# Substitutions in a nanobody against an amidohydrolase family protein

The target is an amidohydrolase family protein from Dethiosulfatibacter aminovorans.

Target sequence: MDASIIFINGNIVTMDNGMIAEALAVENERILYVGDNSQAMKYLSVDTCVVNLKGKTITPVYNRTNPLGFIDDILREAAESNKDNRIYELLESMTLKASRDKKTGMIREGYLADIVVLDSNPLVLSFEMLESINLESVYIDGSLVYEATKREI

Starting nanobody, numbered sequentially: QVQLQESGGGLVQAGGSLRLSCAVSGSSFSDLDLDWYRQAPGKQRELVASLFSSGKANYADSVKGRFTITRDNAKNTVYLQMNSLKPEDTAVYYCHADPGTIVRRADDFGYWGQGTQVTVSS

Folding the sequences together gives this model.
């Protein structure tokens, strides 16, 4: 099997039993592989896009109709719980809500490639620092649907 | 195209400091992700530090707290300040620029400088 996209050197927050991976391979609309760099690169072909994350973070998309709202969704989840919130627990709650759609809400082989690329890892930030995170890109069904535009004018 | 030229390498004693510079020409500098890599003899090239166009920086664990990557958009220059240098920091240091969405085709991964030697004596 050949990947359409391979992401390497990242922090892949899978929300699958707490697994954090470094690489992710996508074939068309679905996740082909999630794990280490060397195994992911075995799916390389001449047509494969390779993205070097350079330590950036990937999370699942939790809301396919508003995927750019990732940070706002965390803040909303915290407000709804009305508790002292650890970010991982908030993401678990969001994952439970999303996983009812089957094959979404986690980064797992065979699941839809619905992912957000962030310039920072929300799991190592304080809650107050979440708004400093920049969404760099979003993929839905393995297709790029948003990419942050660098300002030139 | 984008061209990169490193400077500032040399010989330094352990515990010392160096600042590497990389002048970047030919593209919109502020839109680039800028990186420093290094390669020691007999080892693979490794990422040392990245400065994303967003302003966020990442560092390899081996240099975290000792090295600082910065940019000066007025001079189109990226810097690597290296403090508390150790003999294991000895390597050729390469500047790298990535316009962000470069697709790997036949090993094309952005733009590279020629490299500058850093030697740390014990």
């Amino acid at each position: 099997m050949d990947a359409s996209i391979i992401f390497i050197n990242g922090n892949i927050v899978t929300m699958d039993n707490g697994m954090i991976a470094e690489a992710l391979a996508v074939e068309n609309e679905r996740i082909l592989y999630v794990g280490d760099n060397s195994q992911a690169m075995k799916y390389l072909s001449v047509d494969t896009c390779v993205v070097n994350l350079k330590g950036k973070t990937i999370t699942p998309v939790y809301n396919r109709t508003n995927p750019l709202g990732f940070i706002d969704d965390i803040l909303r989840e915290a407000a709804e719980s009305n508790k002292d919130n650890r970010i991982y627990e908030l993401l678990e709650s969001m994952t439970l809500k999303a996983s009812r759609d089957k094959k979404t809400g986690m980064i797992r082989e065979g699941y839809l490639a619905d992912i957000v690329v962030l310039d920072s890892n929300p799991l190592v930030l304080s809650f107050e620092m979440l708004e400093s995170i920049n969404l760099e890109s979003v993929y839905i069904d393995g297709s790029l649907v948003y990419e942050a535009t660098k300002r030139e004018i | 195209q984008v061209q990169l030229q490193e400077s500032g390498g040399g010989l330094v004693q352990a515990g010392g400091s160096l600042r590497l510079s990389c002048a970047v020409s030919g593209s919109s500098f502020s839109d680039l992700d800028l990186d420093w890599y290094r390669q020691a003899p007999g080892k693979q090239r490794e990422l040392v530090a990245s400065l994303f166009s967003s302003g966020k920086a990442n560092y390899a664990d081996s240099v975290k707290g000792r090295f600082t990557i910065t940019r000066d958009n007025a001079k189109n220059t990226v810097y690597l300040q290296m403090n508390s240098l150790k003999p294991e920091d000895t390597a050729v240091y390469y500047c790298h620029a990535d316009p962000g969405t470069i697709v790997r085709r036949a090993d094309d991964f952005g733009y590279w400088g020629q490299g500058t030697q850093v030697t740390v004596s014990s």

All structures and binding effects here are predictions, not measurements, and may be mistaken.

## Round 1: D31->H, T101->S

What follows from histidine in the binder's CDR1 and serine in CDR3?

Result: Predicted affinity is higher, and this becomes the parent. D31 lay against target K150, whereas H31 only grazes target T149 and R151. S101 loses threonine's contact with target E147, while binder F52 gains one with target D119. These shifts do not clearly explain the gain.

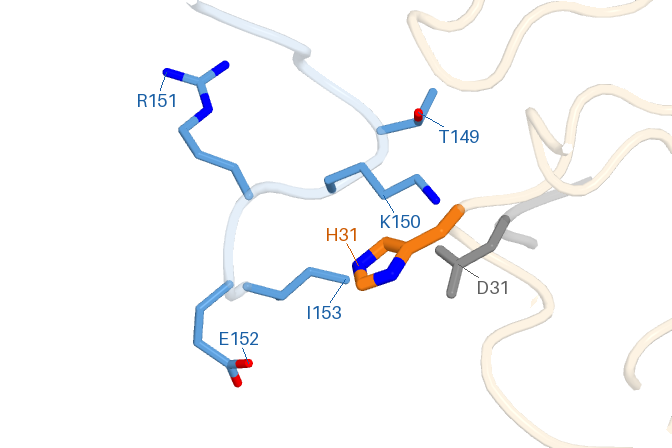
D31->H near target T149 to I153, with the old side chain gray, the new orange and target residues blue. In every panel, a dashed line is a polar contact in that particular model; the text follows the consensus of the predictions, so the two can differ.

## Round 2: S30->G, V103->P, A106->F

How do glycine in CDR1 and two rings in CDR3 fare?

Result: The modelled interaction gets much stronger, making this the parent. V103 only brushed target C49, but P103 rests against target C49, V51 and Y139. Unlike the idle alanine, F106 meets target L44 and V46 and forms a backbone hydrogen bond with target T48. Binder S101 now hydrogen-bonds to target S137 and Y139, while G30 makes only faint contact. Added nonpolar burial probably helps, though no substitution is tested alone.

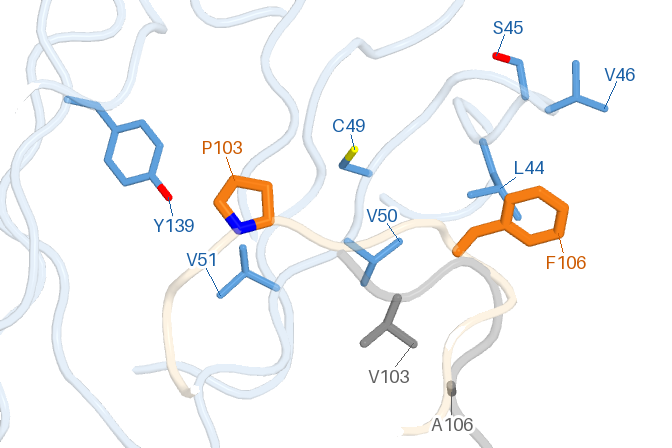
V103->P and A106->F near target L44, V46, C49, V51 and Y139, with the old binder laid onto the new pose.

## Round 3: K56->T, S101->H, P103->I

What about shortening a CDR2 lysine while enlarging two CDR3 residues?

Result: This is a far poorer predicted binder, so the parent stays. T56 still hydrogen-bonds to target D119 but lacks lysine's salt bridge there and its bonds to target S120 and S132. H101 bonds to target S137 and Y139 yet leaves target V117. Of proline's partners, I103 keeps only target C49. Any of these losses could matter.

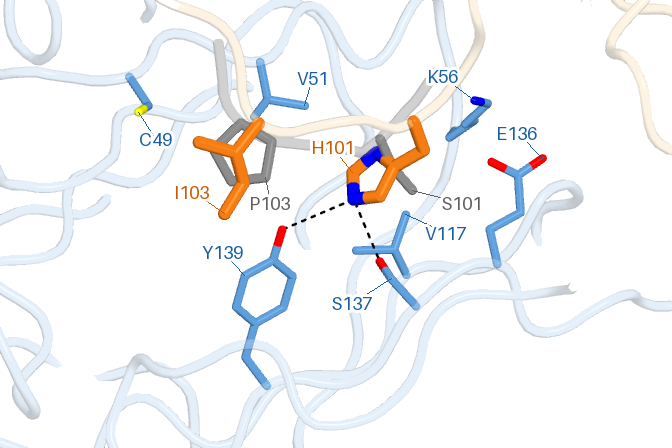
S101->H and P103->I near target C49, V51, V117, S137 and Y139.

## Round 4: F29->Q, D33->G, D35->Q

What happens when CDR1 gives up a ring and two acids?

Result: Predicted affinity is much lower, and the parent stands. The variant cannot be placed reliably. Binder F29 had no lasting contact, but D33 formed salt bridges with target K54 and K56, and D35 with target K54. Neutral replacements presumably leave those lysines short of partners.

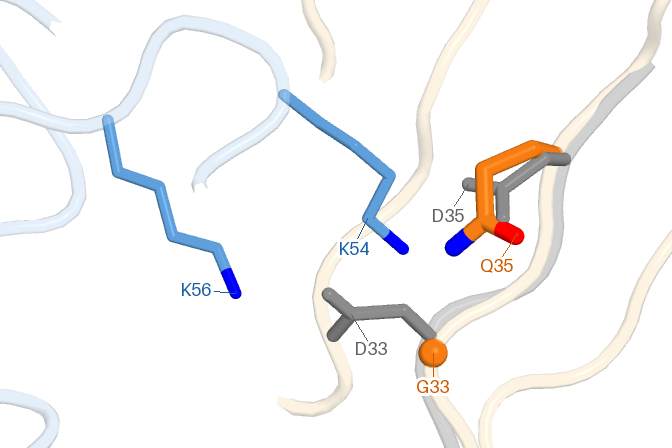
D33->G and D35->Q near target K54 and K56, with the variant laid onto the parent's pose.

## Round 5: S50->Q, S54->R, I102->Q

How do longer polar side chains do in CDR2 and CDR3?

Result: They are predicted to diminish binding sharply and are dropped. No dependable complex emerges. In the parent, S50 skims target K54, S54 hydrogen-bonds to target D119, and I102 touches target E147. Arginine could in principle pair with D119, but may be too long for serine's place.

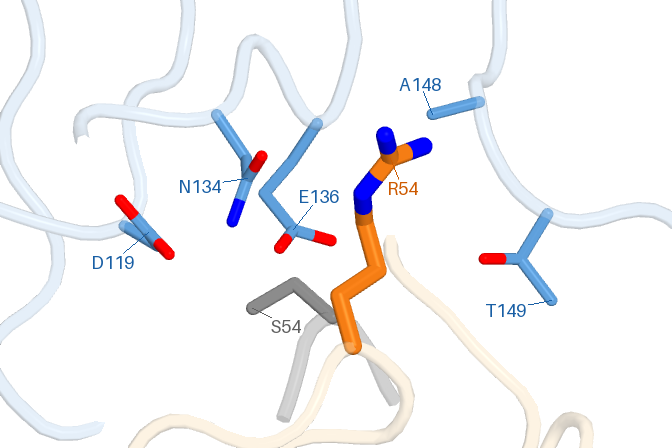
S54->R near target D119, N134 and E136.

## Round 6: D33->W, S101->F, P103->E

What do two aromatics and an acid bring to CDR1 and CDR3?

Result: The modelled interaction gets far weaker, and the parent remains. The binding arrangement is uncertain. Tryptophan cannot form D33's salt bridges, phenylalanine lacks S101's hydroxyl, and glutamate brings charge to proline's largely nonpolar site. Each is a plausible liability.

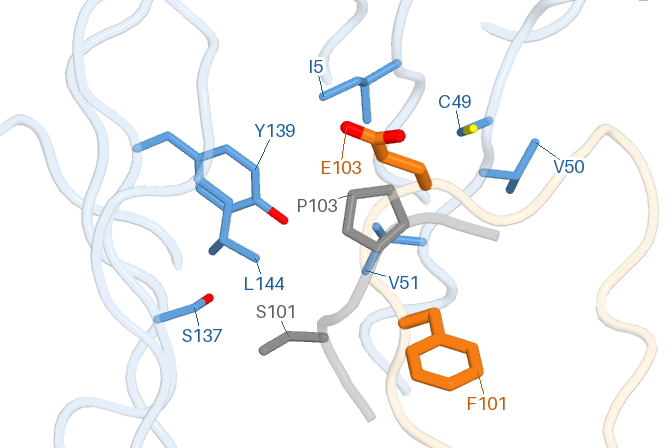
S101->F and P103->E near target C49, V51, S137 and Y139, with the variant laid onto the parent's pose.

## Round 7: G30->N, F52->S

What is the effect of asparagine in CDR1 and serine in CDR2?

Result: Predicted affinity is lower, so neither is kept. N30 loses glycine's faint contact with target K150 and R151. F52 lay against target K54, K56 and D119, whereas S52 merely skims target K56 and E136. Losing the ring's cover over the lysines may outweigh a new contact between binder I102 and target L144.

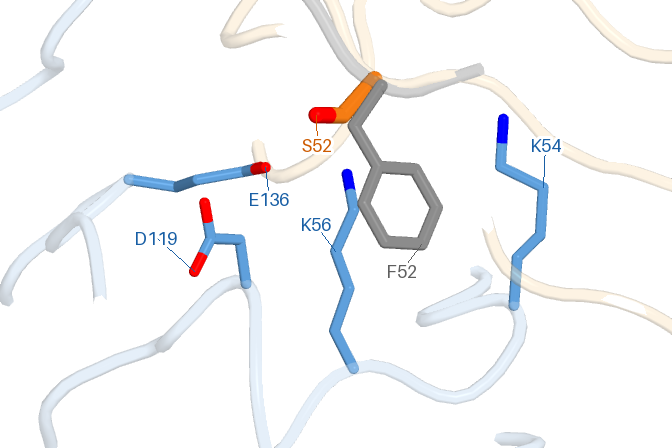
F52->S near target K54, K56, D119 and E136.

## Round 8: H31->D, S101->I

What if CDR1 regains its aspartate and CDR3 takes an isoleucine?

Result: The pair makes a much poorer predicted binder and is discarded. D31 touches target K150 but lacks the hydrogen bond histidine makes to target E152 in the parent. I101 lies against target E136 and E147, without serine's bonds to target S137 and Y139. Trading hydrogen bonds for a greasy group beside acids is probably costly.

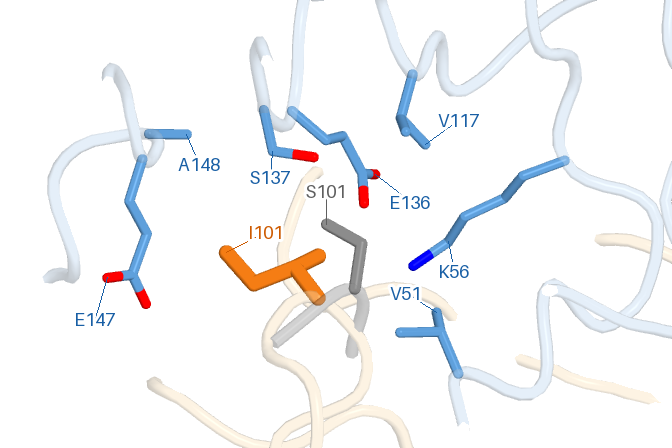
S101->I near target V117, E136, S137 and E147.

## Round 9: N58->L, S101->G

How does removing polar groups from CDR2 and CDR3 play out?

Result: Predicted affinity is far lower, leaving the parent in place. L58 touches target G55 but cannot replace asparagine's hydrogen bond to the target K54 backbone. G101 makes backbone bonds to target E136 and Y139, yet loses target S137 and V117. Both missing polar groups may contribute.

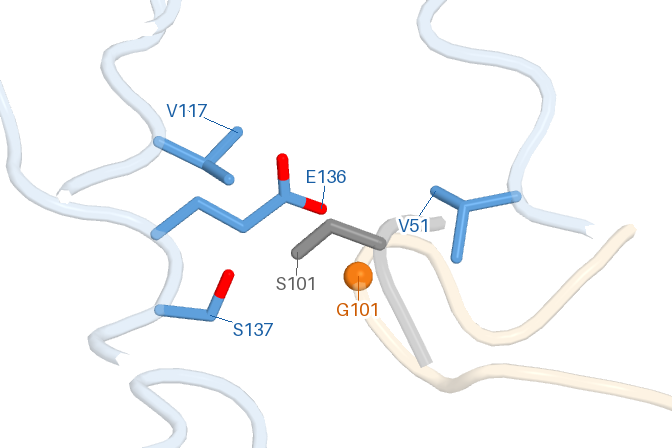
S101->G near target V51, V117, E136 and S137.

## Round 10: D33->N, S54->P

What comes of an amide in CDR1 and proline in CDR2?

Result: The modelled interaction gets much weaker, and the parent is retained. N33 hydrogen-bonds to target R151 instead of pairing with the lysines. P54 leaves target D119 for target I153, and binder S101 loses its bonds to target S137 and Y139. Asparagine resembles aspartate in size, suggesting that charge matters, though proline may also distort CDR2.

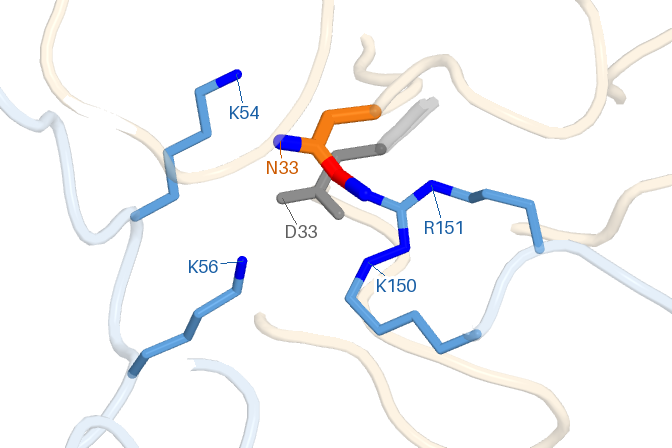
D33->N near target K54, K56, K150 and R151.

## Round 11: D98->K, R105->Y

What happens when CDR3 swaps an acid for lysine and arginine for tyrosine?

Result: This is predicted to diminish binding greatly, so the parent continues. The variant finds no trustworthy placement. Binder D98 formed a salt bridge with target K54, which another lysine would likely repel. R105 only brushed target V46, T48 and C49, so tyrosine's part is unclear.

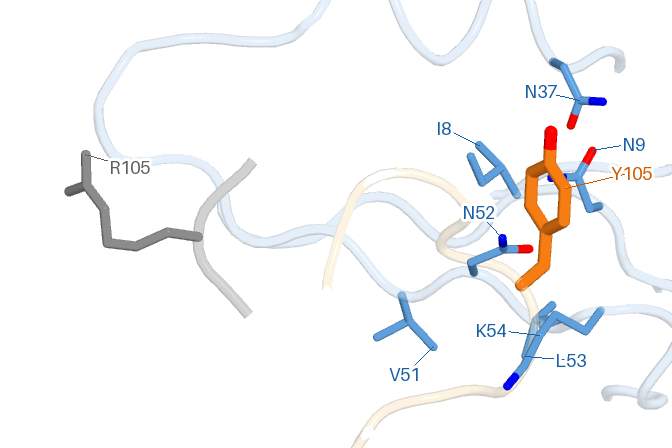
R105->Y near target V51, N52, L53 and K54, with the variant laid onto the parent's pose.

## Round 12: D33->W, I102->Q, F106->L

How does tryptophan in CDR1 fare alongside glutamine and leucine in CDR3?

Result: It is a far poorer predicted binder and is set aside. Its position on the target is unresolved. D33's charge is gone again, glutamine replaces the nonpolar group beside target E147, and leucine may cover target L44 and V46 less fully than phenylalanine.

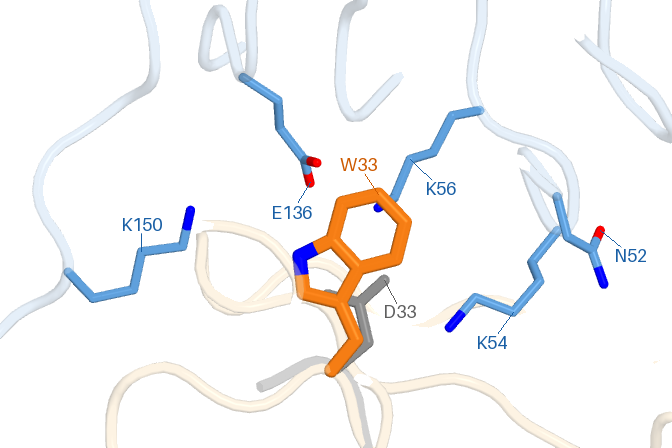
D33->W near target K54, K56 and E136, with the variant laid onto the parent's pose.

## Round 13: D33->V, S50->L

What do branched nonpolar residues do in CDR1 and CDR2?

Result: Predicted affinity is much lower, and the parent is unchanged. No convincing complex forms. Both original residues border target K54, whose charge is probably poorly served by hydrocarbon neighbours.

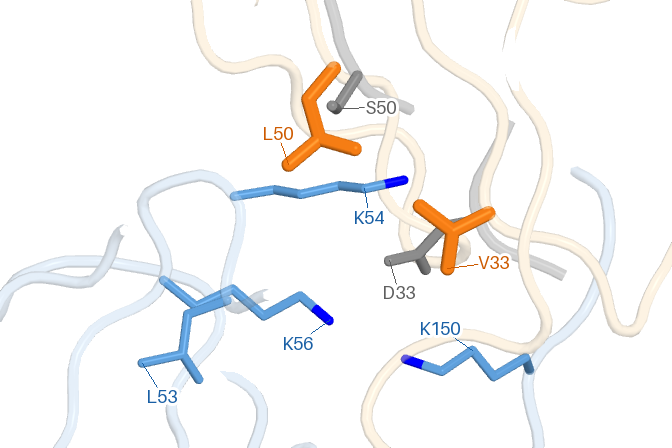
D33->V and S50->L near target L53, K54, K56 and K150.

## Round 14: D33->T, D98->G

What about small neutral residues in CDR1 and CDR3?

Result: The modelled interaction gets far weaker, so the parent holds. Docking is again uncertain. Two of the binder's three acidic partners for target K54 disappear, and threonine's hydroxyl is unlikely to make up for them.

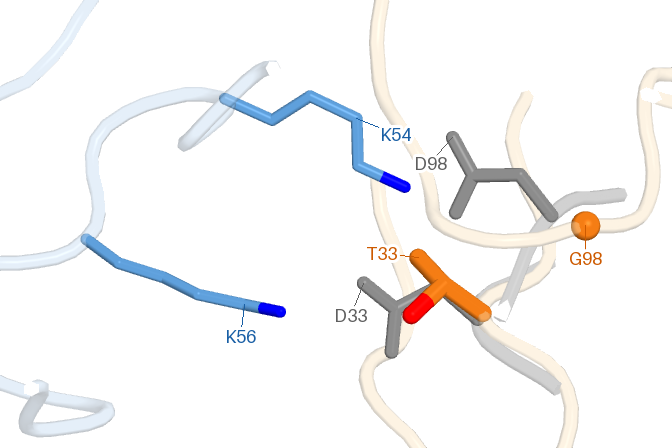
D33->T and D98->G near target K54 and K56, with the variant laid onto the parent's pose.

## Round 15: S53->T, R104->I

How do threonine in CDR2 and isoleucine in CDR3 compare?

Result: They are predicted to boost binding, and the variant becomes the parent. S53 grazed target K150, while T53 settles against target T149. I104 keeps arginine's backbone hydrogen bond with target V50. Binder H31 gains a bond to the target K150 backbone, and I102 reaches target L144. Both new residues are beta-branched and may steady their loops, but their effects cannot be separated.

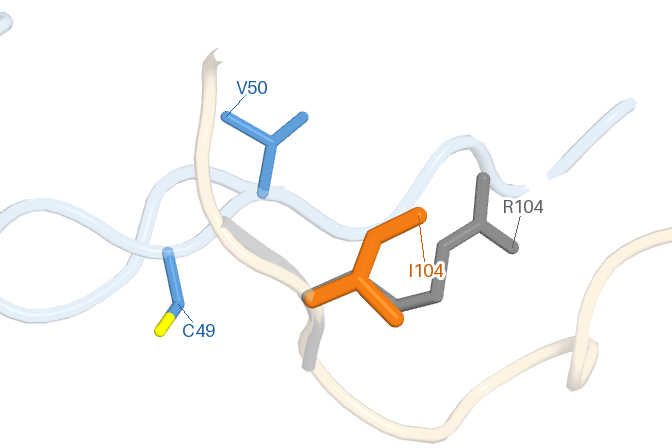
R104->I near target C49 and V50.

## Round 16: S54->G, S101->D, I104->M

What follows from glycine in CDR2 with aspartate and methionine in CDR3?

Result: Predicted affinity is far lower, and the parent stays. G54 loses the hydrogen bond to target D119. D101 keeps the bonds to target S137 and Y139 and gains a salt bridge with target K56, but sits close to the like charge of target E136. M104 retains the backbone bond, while binder I102 loses target L144. Repulsion and lost contacts may outweigh the new bridge.

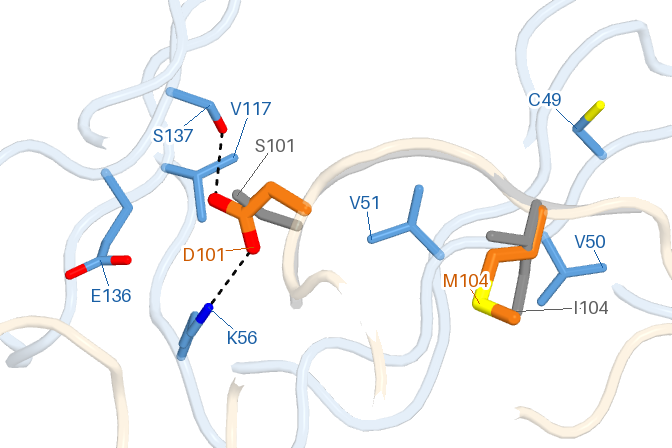
S101->D and I104->M near target V50, K56, E136 and S137.

## What this target wants

The best design comes from round 15 and is a far better predicted binder than the start, with a confidently modelled interface. It carries S30->G, D31->H, S53->T, T101->S, V103->P, R104->I and A106->F.

Final sequence: QVQLQESGGGLVQAGGSLRLSCAVSGSSFGHLDLDWYRQAPGKQRELVASLFTSGKANYADSVKGRFTITRDNAKNTVYLQMNSLKPEDTAVYYCHADPGSIPIRFDDFGYWGQGTQVTVSS

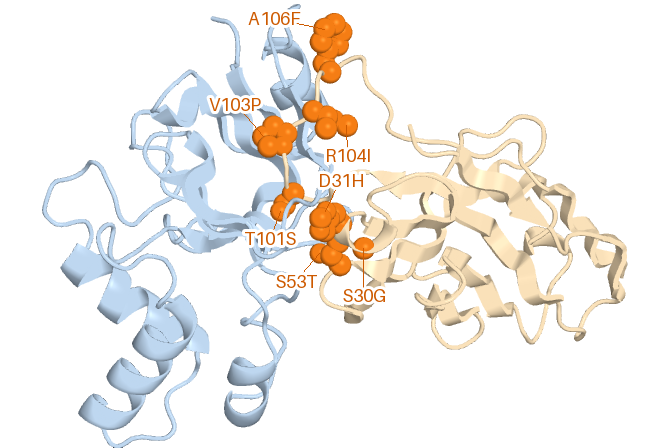
The final complex, with the target pale blue, the binder pale orange and side chains that differ from the start as orange spheres.

The predictions favor acids at binder positions 33, 35 and 98 around target K54, with D33 also reaching target K56. In CDR2, they favor aromatic F52 against target K56, S54 and K56 bonding to target D119, and N58 bonding to the target K54 backbone. Binder H31 and T53 engage the stretch from target T149 to E152.

In CDR3, they favor small, polar S101 beside target S137 and Y139, followed by nonpolar residues: I102 at target L144, P103 against target C49, V51 and Y139, and F106 over target L44 and V46. Binder positions 104 and 106 add backbone hydrogen bonds.

They disfavor removing the acids, shrinking F52, losing the hydroxyl at 54, or putting bulk, charge or glycine at 101. Because every substitution came with others, these preferences remain inferences.